# Tuning a helical minibinder against a Bacteroidota permease

The surface this binder covers is a mostly helical face of a permease from Bacteroidota (the sequence may represent just one domain). It is rich in aromatic and aliphatic side chains, with a few polar groups among them and charged residues toward the edges. The 74-residue minibinder lays two helices across it.

Target sequence: MLNLYTILGWAGALFYITAYILVSAKKIQADKPLFHWLNITGGLLMVINALGQLDYPNVFVNAVWAIIGLFALYYYNKRT

Starting binder: EIGFQIAHTRLMIKQAERKIADIERQIAEAEKNGASPEEIRDLKSMLRLAKIGLSLWEALLAEKEAQKAHDDHN

All structures and effects described here come from computation, and none from experiment. Each step mutates the parent sequence, meaning the best binder so far, and is compared with it.

## 1. Glu38Asp and Leu56His

Together, Glu38Asp and Leu56His are expected to reduce affinity sharply. Both sit on the binder's second helix. Glu38 forms a salt bridge with target Lys78, while the shorter aspartate holds no steady contact. Leu56 rests against target Phe60, Val61 and Val64, and histidine keeps the first two while bringing polar atoms into a greasy patch. Either mutation could be responsible, and neither is kept.

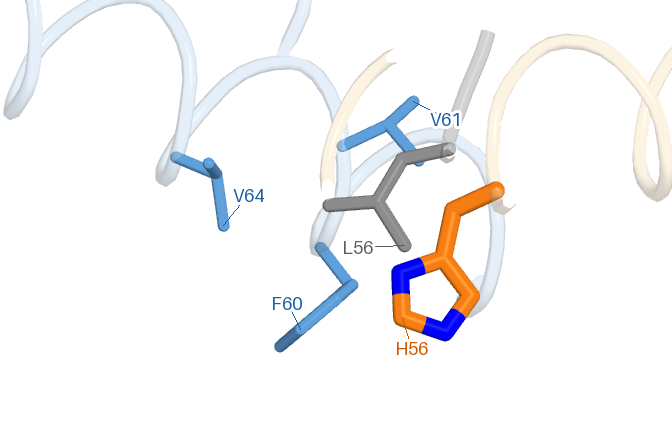
Leu56His beside target Phe60, Val61 and Val64, with the old side chain gray, the new one orange and target residues blue. In every panel, a dashed line is a polar contact in that particular model; the text follows the consensus of the predictions, so the two can differ.

## 2. Met12Ile and Lys14Leu

Predicted affinity falls steeply with Met12Ile and Lys14Leu, both on the first helix. Met12 touches target Tyr16 and Trp65, but the shorter, branched isoleucine reaches only Tyr16. Leucine at 14 lies against target Tyr20, as lysine does. The lost tryptophan contact is a plausible cause, though the pairing leaves that open. The parent sequence stays.

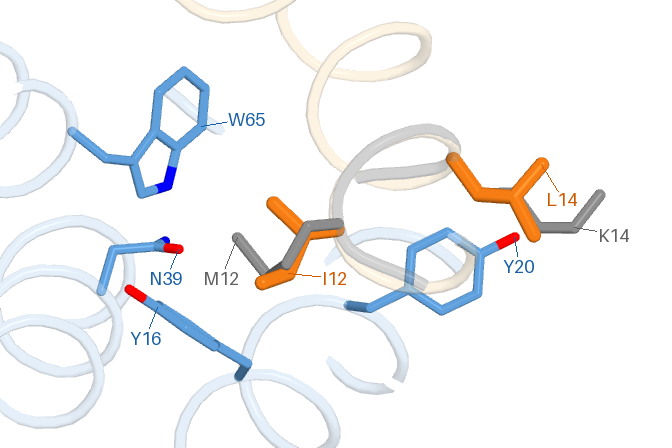
Met12Ile and Lys14Leu with target Tyr16, Tyr20, Asn39 and Trp65.

## 3. Lys14Tyr

On its own, Lys14Tyr is expected to reduce affinity. The new ring meets target Tyr20, the same partner lysine has, so the added bulk finds nothing new. Nearby, binder Lys19 loses touch with target Phe35. That may reflect a small shift of the helix, but the contacts offer no clear explanation. Lysine is retained.

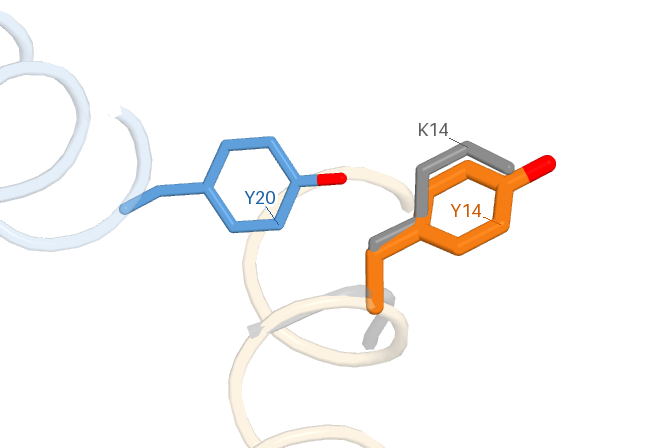
Lys14Tyr next to target Tyr20.

## 4. Leu11Tyr and Glu38Gln

Combining Leu11Tyr with Glu38Gln brings a large fall in predicted affinity. The complex can no longer be modelled with confidence, so the new contacts are unknown. In the parent sequence, Leu11 nestles against target Ile17 and Tyr20, where a tyrosine may be too large. Glutamine also removes the charge that pairs with target Lys78. Both mutations are discarded.

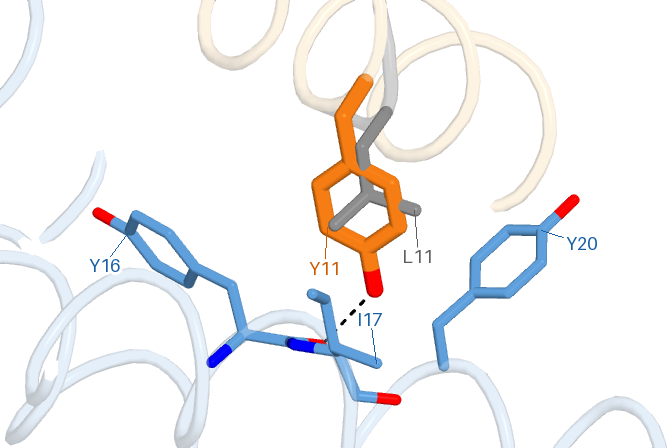
Leu11Tyr with target Tyr16, Ile17 and Tyr20.

## 5. Gln15Ile

Predicted affinity falls with Gln15Ile. Binder Gln15, midway along the first helix, lies against target Tyr20 and Phe35 while hydrogen bonding to target Asn39 and the backbone of Tyr16. Isoleucine packs against all three aromatics but cannot form either bond. This suggests that the site values polar groups even in its hydrophobic surroundings, and glutamine stays.

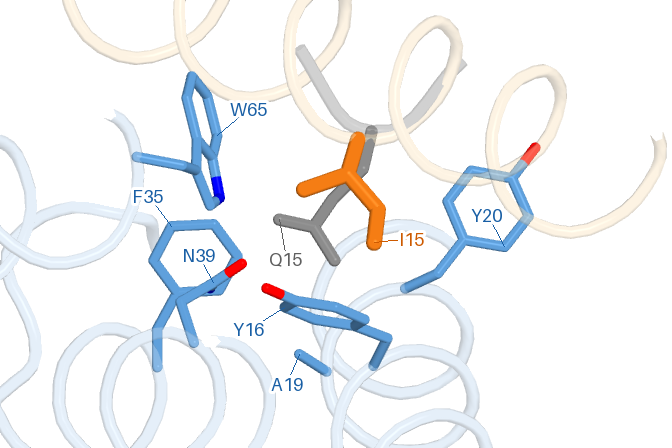
Gln15Ile among target Tyr16, Ala19, Tyr20, Phe35, Asn39 and Trp65.

## 6. Lys14Arg

Lys14Arg leaves predicted affinity essentially unchanged. Arginine preserves the positive charge and the long, flexible chain, and it leans on target Tyr20 just as lysine does. The two appear interchangeable here, so the parent sequence is not replaced.

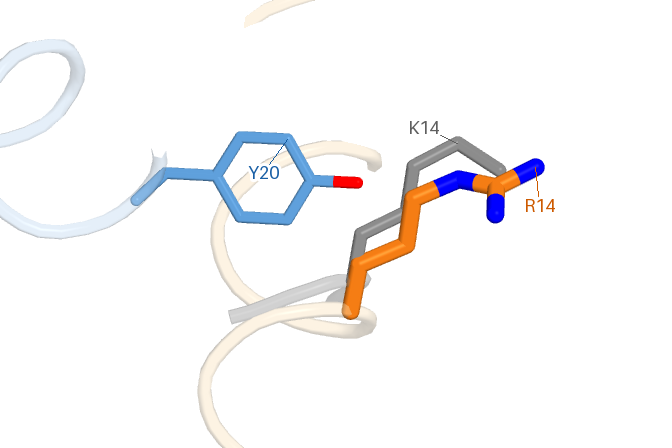
Lys14Arg alongside target Tyr20.

## 7. Met46Val and Gly53Pro

The pair Met46Val and Gly53Pro is expected to reduce affinity greatly. Binder Met46 reaches from the second helix to target Ala72 and Tyr75, whereas valine finds no lasting partner. Gly53 only grazes target Trp65 and Ile68, and proline packs against both. However, proline lacks the backbone NH that a helix needs for its hydrogen bonding. Lost packing and helix strain may both contribute, and the pair is dropped.

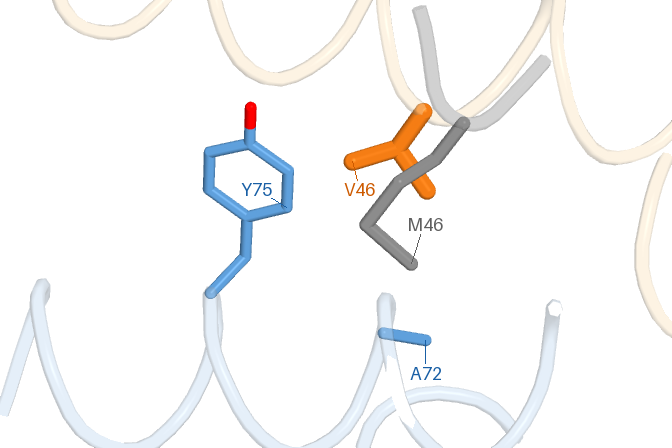
Met46Val facing target Ala72 and Tyr75.

## 8. Lys19Tyr and Asp22Phe

With Lys19Tyr and Asp22Phe, predicted affinity rises. On the first helix, Lys19 touches target Phe35 and Trp65. Tyrosine gives up Trp65, keeps Phe35 and adds Ala30 and His36.

Binder Asp22 hydrogen bonds to the backbone of target Ala30, but sits close to the like-charged Asp31. Phenylalanine trades that bond for packing along target Gln29, Ala30 and Asp31. Broader packing and relief of repulsion could each help, and their shares cannot be separated. Both mutations enter the parent sequence.

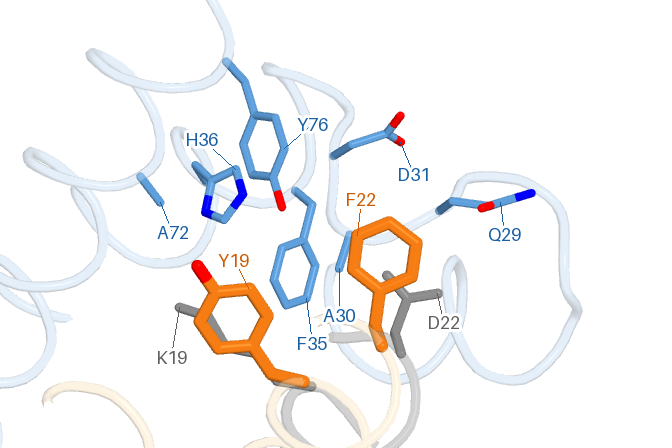
Lys19Tyr and Asp22Phe with target Gln29, Ala30, Asp31, Phe35, His36, Ala72 and Tyr76.

## 9. Gln15Ala and Trp57Tyr

Gln15Ala together with Trp57Tyr is expected to reduce affinity. Alanine loses the glutamine's hydrogen bonds and merely brushes target Tyr20. On the second helix, Tyr57 retains the tryptophan's contacts with target Val61, Asn62 and Trp65, and adds a hydrogen bond to Asn62. Given step 5, position 15 is the likelier culprit, although Trp57Tyr is not tested alone. Neither is carried forward.

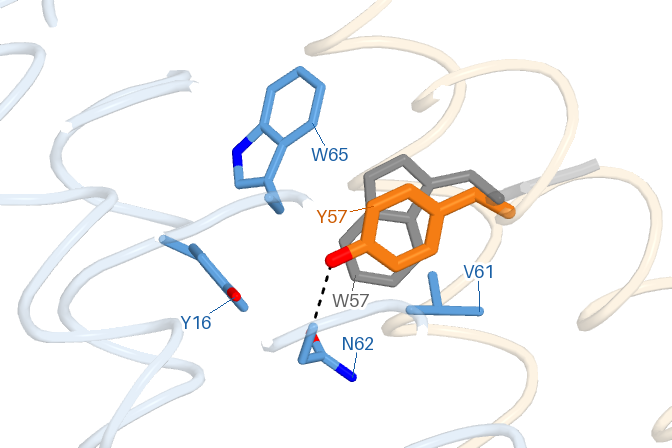
Trp57Tyr with target Tyr16, Val61, Asn62 and Trp65.

## 10. Gln5Ser and Glu38Val

Predicted affinity holds about level with Gln5Ser and Glu38Val. In the current parent sequence, Gln5 only skims target Asp55 and Glu38 has no steady partner, and neither replacement makes a stable contact. The salt bridge from binder Glu38 to target Lys78 thus comes and goes between models, which argues against it being essential. The parent sequence stands.

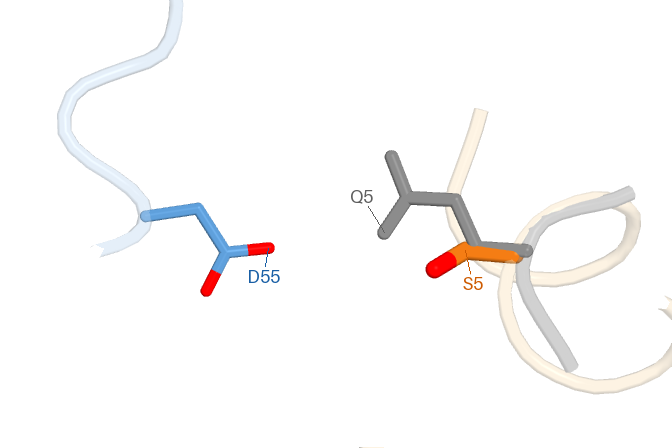
Gln5Ser near target Asp55.

## 11. His8Asn and Lys14Ala

His8Asn and Lys14Ala are jointly expected to enhance affinity. Binder His8 packs against target Tyr16 and Met46, while the smaller asparagine only lightly touches those residues and Ala13. Alanine at 14 still meets target Tyr20.

The new contacts appear elsewhere: binder Gln5 hydrogen bonds to target Asn49 and Asn58, and binder Leu11 gains target Tyr16. Smaller side chains may let the first helix settle more snugly, though neither mutation can be credited alone. This becomes the parent sequence.

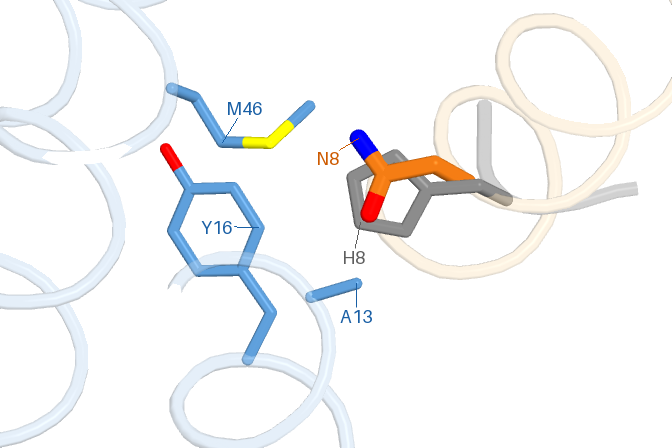
His8Asn with target Ala13, Tyr16 and Met46.

## 12. Arg18Lys and Tyr19His

Introducing Arg18Lys and Tyr19His makes predicted affinity fall. Binder Arg18 lies along target Tyr20, Val23 and Ser24 and hydrogen bonds to the serine. Lysine keeps the packing without the bond. Histidine at 19 still touches target Ala30 and Phe35 but, being smaller than tyrosine, misses His36. Either loss could matter, and both mutations are set aside.

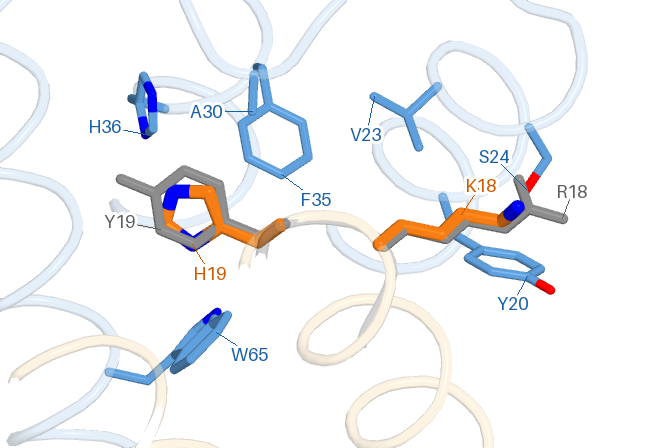
Arg18Lys and Tyr19His with target Tyr20, Val23, Ser24, Ala30, Phe35, His36 and Trp65.

## 13. Glu1Asp and Leu56Thr

Glu1Asp with Leu56Thr makes little difference to predicted affinity. The binder's N-terminal residue loses its contact with target Gln53, and threonine at 56 keeps only Val61 from the target's Phe60, Val61 and Val64 patch. Full coverage of that patch seems dispensable, so lost packing alone probably does not explain step 1. The parent sequence is unchanged.

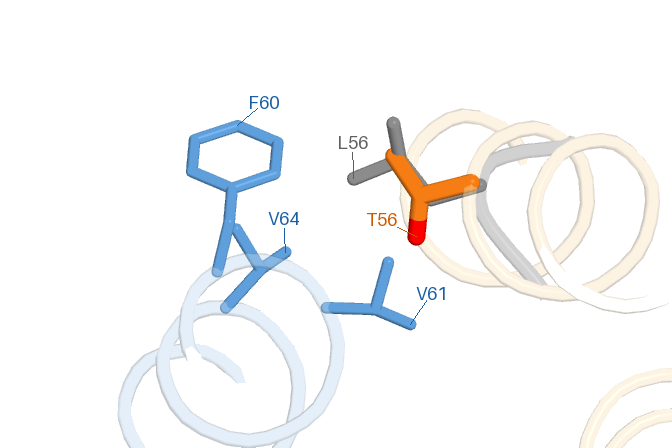
Leu56Thr beside target Phe60, Val61 and Val64.

## 14. Phe4Ile and Asn8Ser

A fall in predicted affinity follows Phe4Ile and Asn8Ser. Binder Phe4 spreads over target Gly9, Trp10, Ala13 and Met46, while isoleucine reaches only Trp10. Serine at 8 retains just a faint contact with target Met46. Binder Gln5 also swaps its bonds to target Asn49 and Asn58 for one to Gln53. The flat ring probably covers this shallow surface better, but serine may share the blame. Neither is kept.

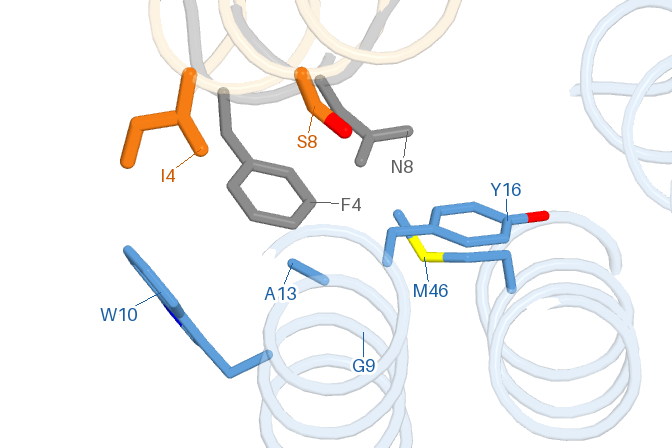
Phe4Ile and Asn8Ser with target Gly9, Trp10, Ala13, Tyr16 and Met46.

## 15. Met12Tyr

Met12Tyr by itself is expected to reduce affinity sharply. Tyrosine keeps target Tyr16 but touches target Met46 in place of Trp65. Binder Phe4 also loses target Ala13, and binder Gln5 lets go of target Asn49 and Asn58. Isoleucine in step 2 missed Trp65 too, which suggests that a slender, flexible chain is best able to span the two aromatics. Methionine stays.

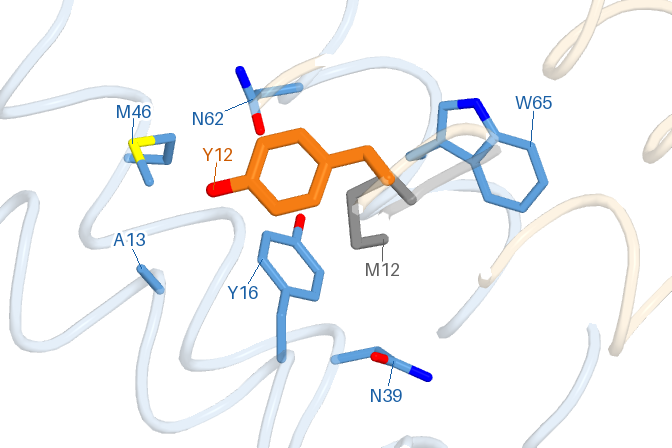
Met12Tyr among target Ala13, Tyr16, Asn39, Met46, Asn62 and Trp65.

## 16. Leu60Pro

Predicted affinity falls a long way with Leu60Pro. Binder Leu60 packs against target Pro57, Asn58 and Val61, and proline holds none of these contacts. It probably distorts the second helix as well. Hydrogen bonds from binder Gln5 and Gln15 also disappear, though they do so in step 13 without apparent cost. The mutation is rejected.

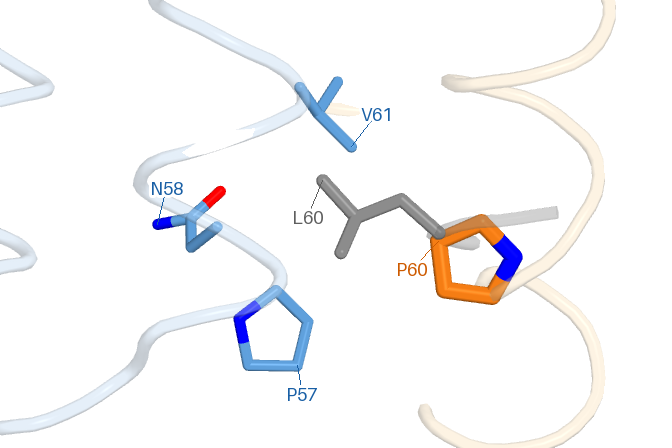
Leu60Pro opposite target Pro57, Asn58 and Val61.

## 17. Glu39Tyr

Glu39Tyr is expected to enhance affinity. Glu39, on the second helix, forms a salt bridge with target Arg79, and tyrosine packs against that arginine instead. An exposed salt bridge often contributes little because water competes for both charges, so a ring lying against arginine may be worth more. The gain comes even though binder Gln26 loses target Tyr76 and binder Phe22 loses target Gln29. The mutation is kept.

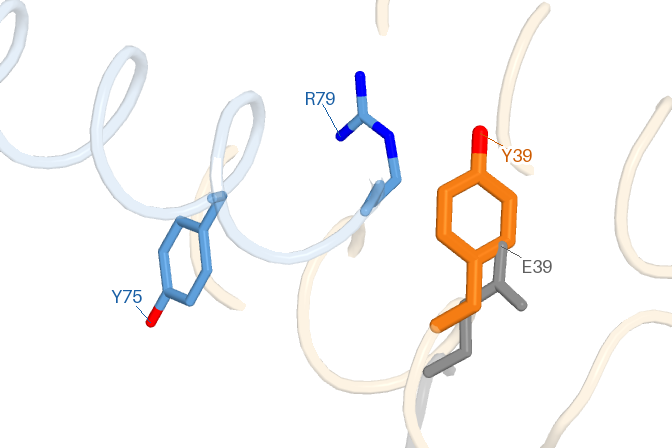
Glu39Tyr with target Tyr75 and Arg79.

## The best design

The step 17 design is the best overall, with a confidently modelled interface and much higher predicted affinity than the starting binder. It carries His8Asn, Lys14Ala, Lys19Tyr, Asp22Phe and Glu39Tyr.

Final binder: EIGFQIANTRLMIAQAERYIAFIERQIAEAEKNGASPEYIRDLKSMLRLAKIGLSLWEALLAEKEAQKAHDDHN

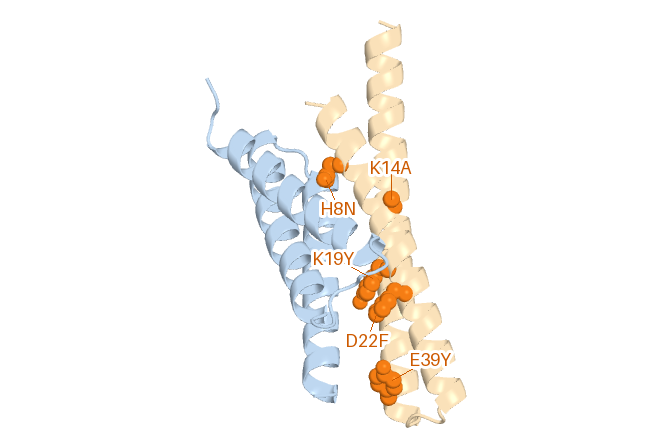
The whole final complex, with the target pale blue, the binder pale orange and side chains that differ from the start as orange spheres.

## What this target wants from a binder

On the first helix, the predictions most clearly favor a flexible Met12 between target Tyr16 and Trp65, and a hydrogen-bonding Gln15 reaching target Asn39. Paired mutations give more tentative support to an aromatic Phe4, an aliphatic Leu11, Arg18 bonding to target Ser24, and compact residues at 8 and 14. Aromatics at 19 and 22 are favored together, ending up against target Phe35, His36 and Lys32.

On the second helix, the modelled interface rests on Met46, Leu49, Trp57 and Leu60, which cover the hydrophobic stripe from target Pro57 to Tyr75. Tyrosine is preferred over glutamate at 39, beside target Arg79. Binder positions 1, 5, 38 and 56 tolerate some substitutions.

The predictions argue against proline within the second helix, tyrosine at 12 or 14 and possibly 11, a nonpolar residue at 15, and perhaps an acidic side chain next to target Asp31.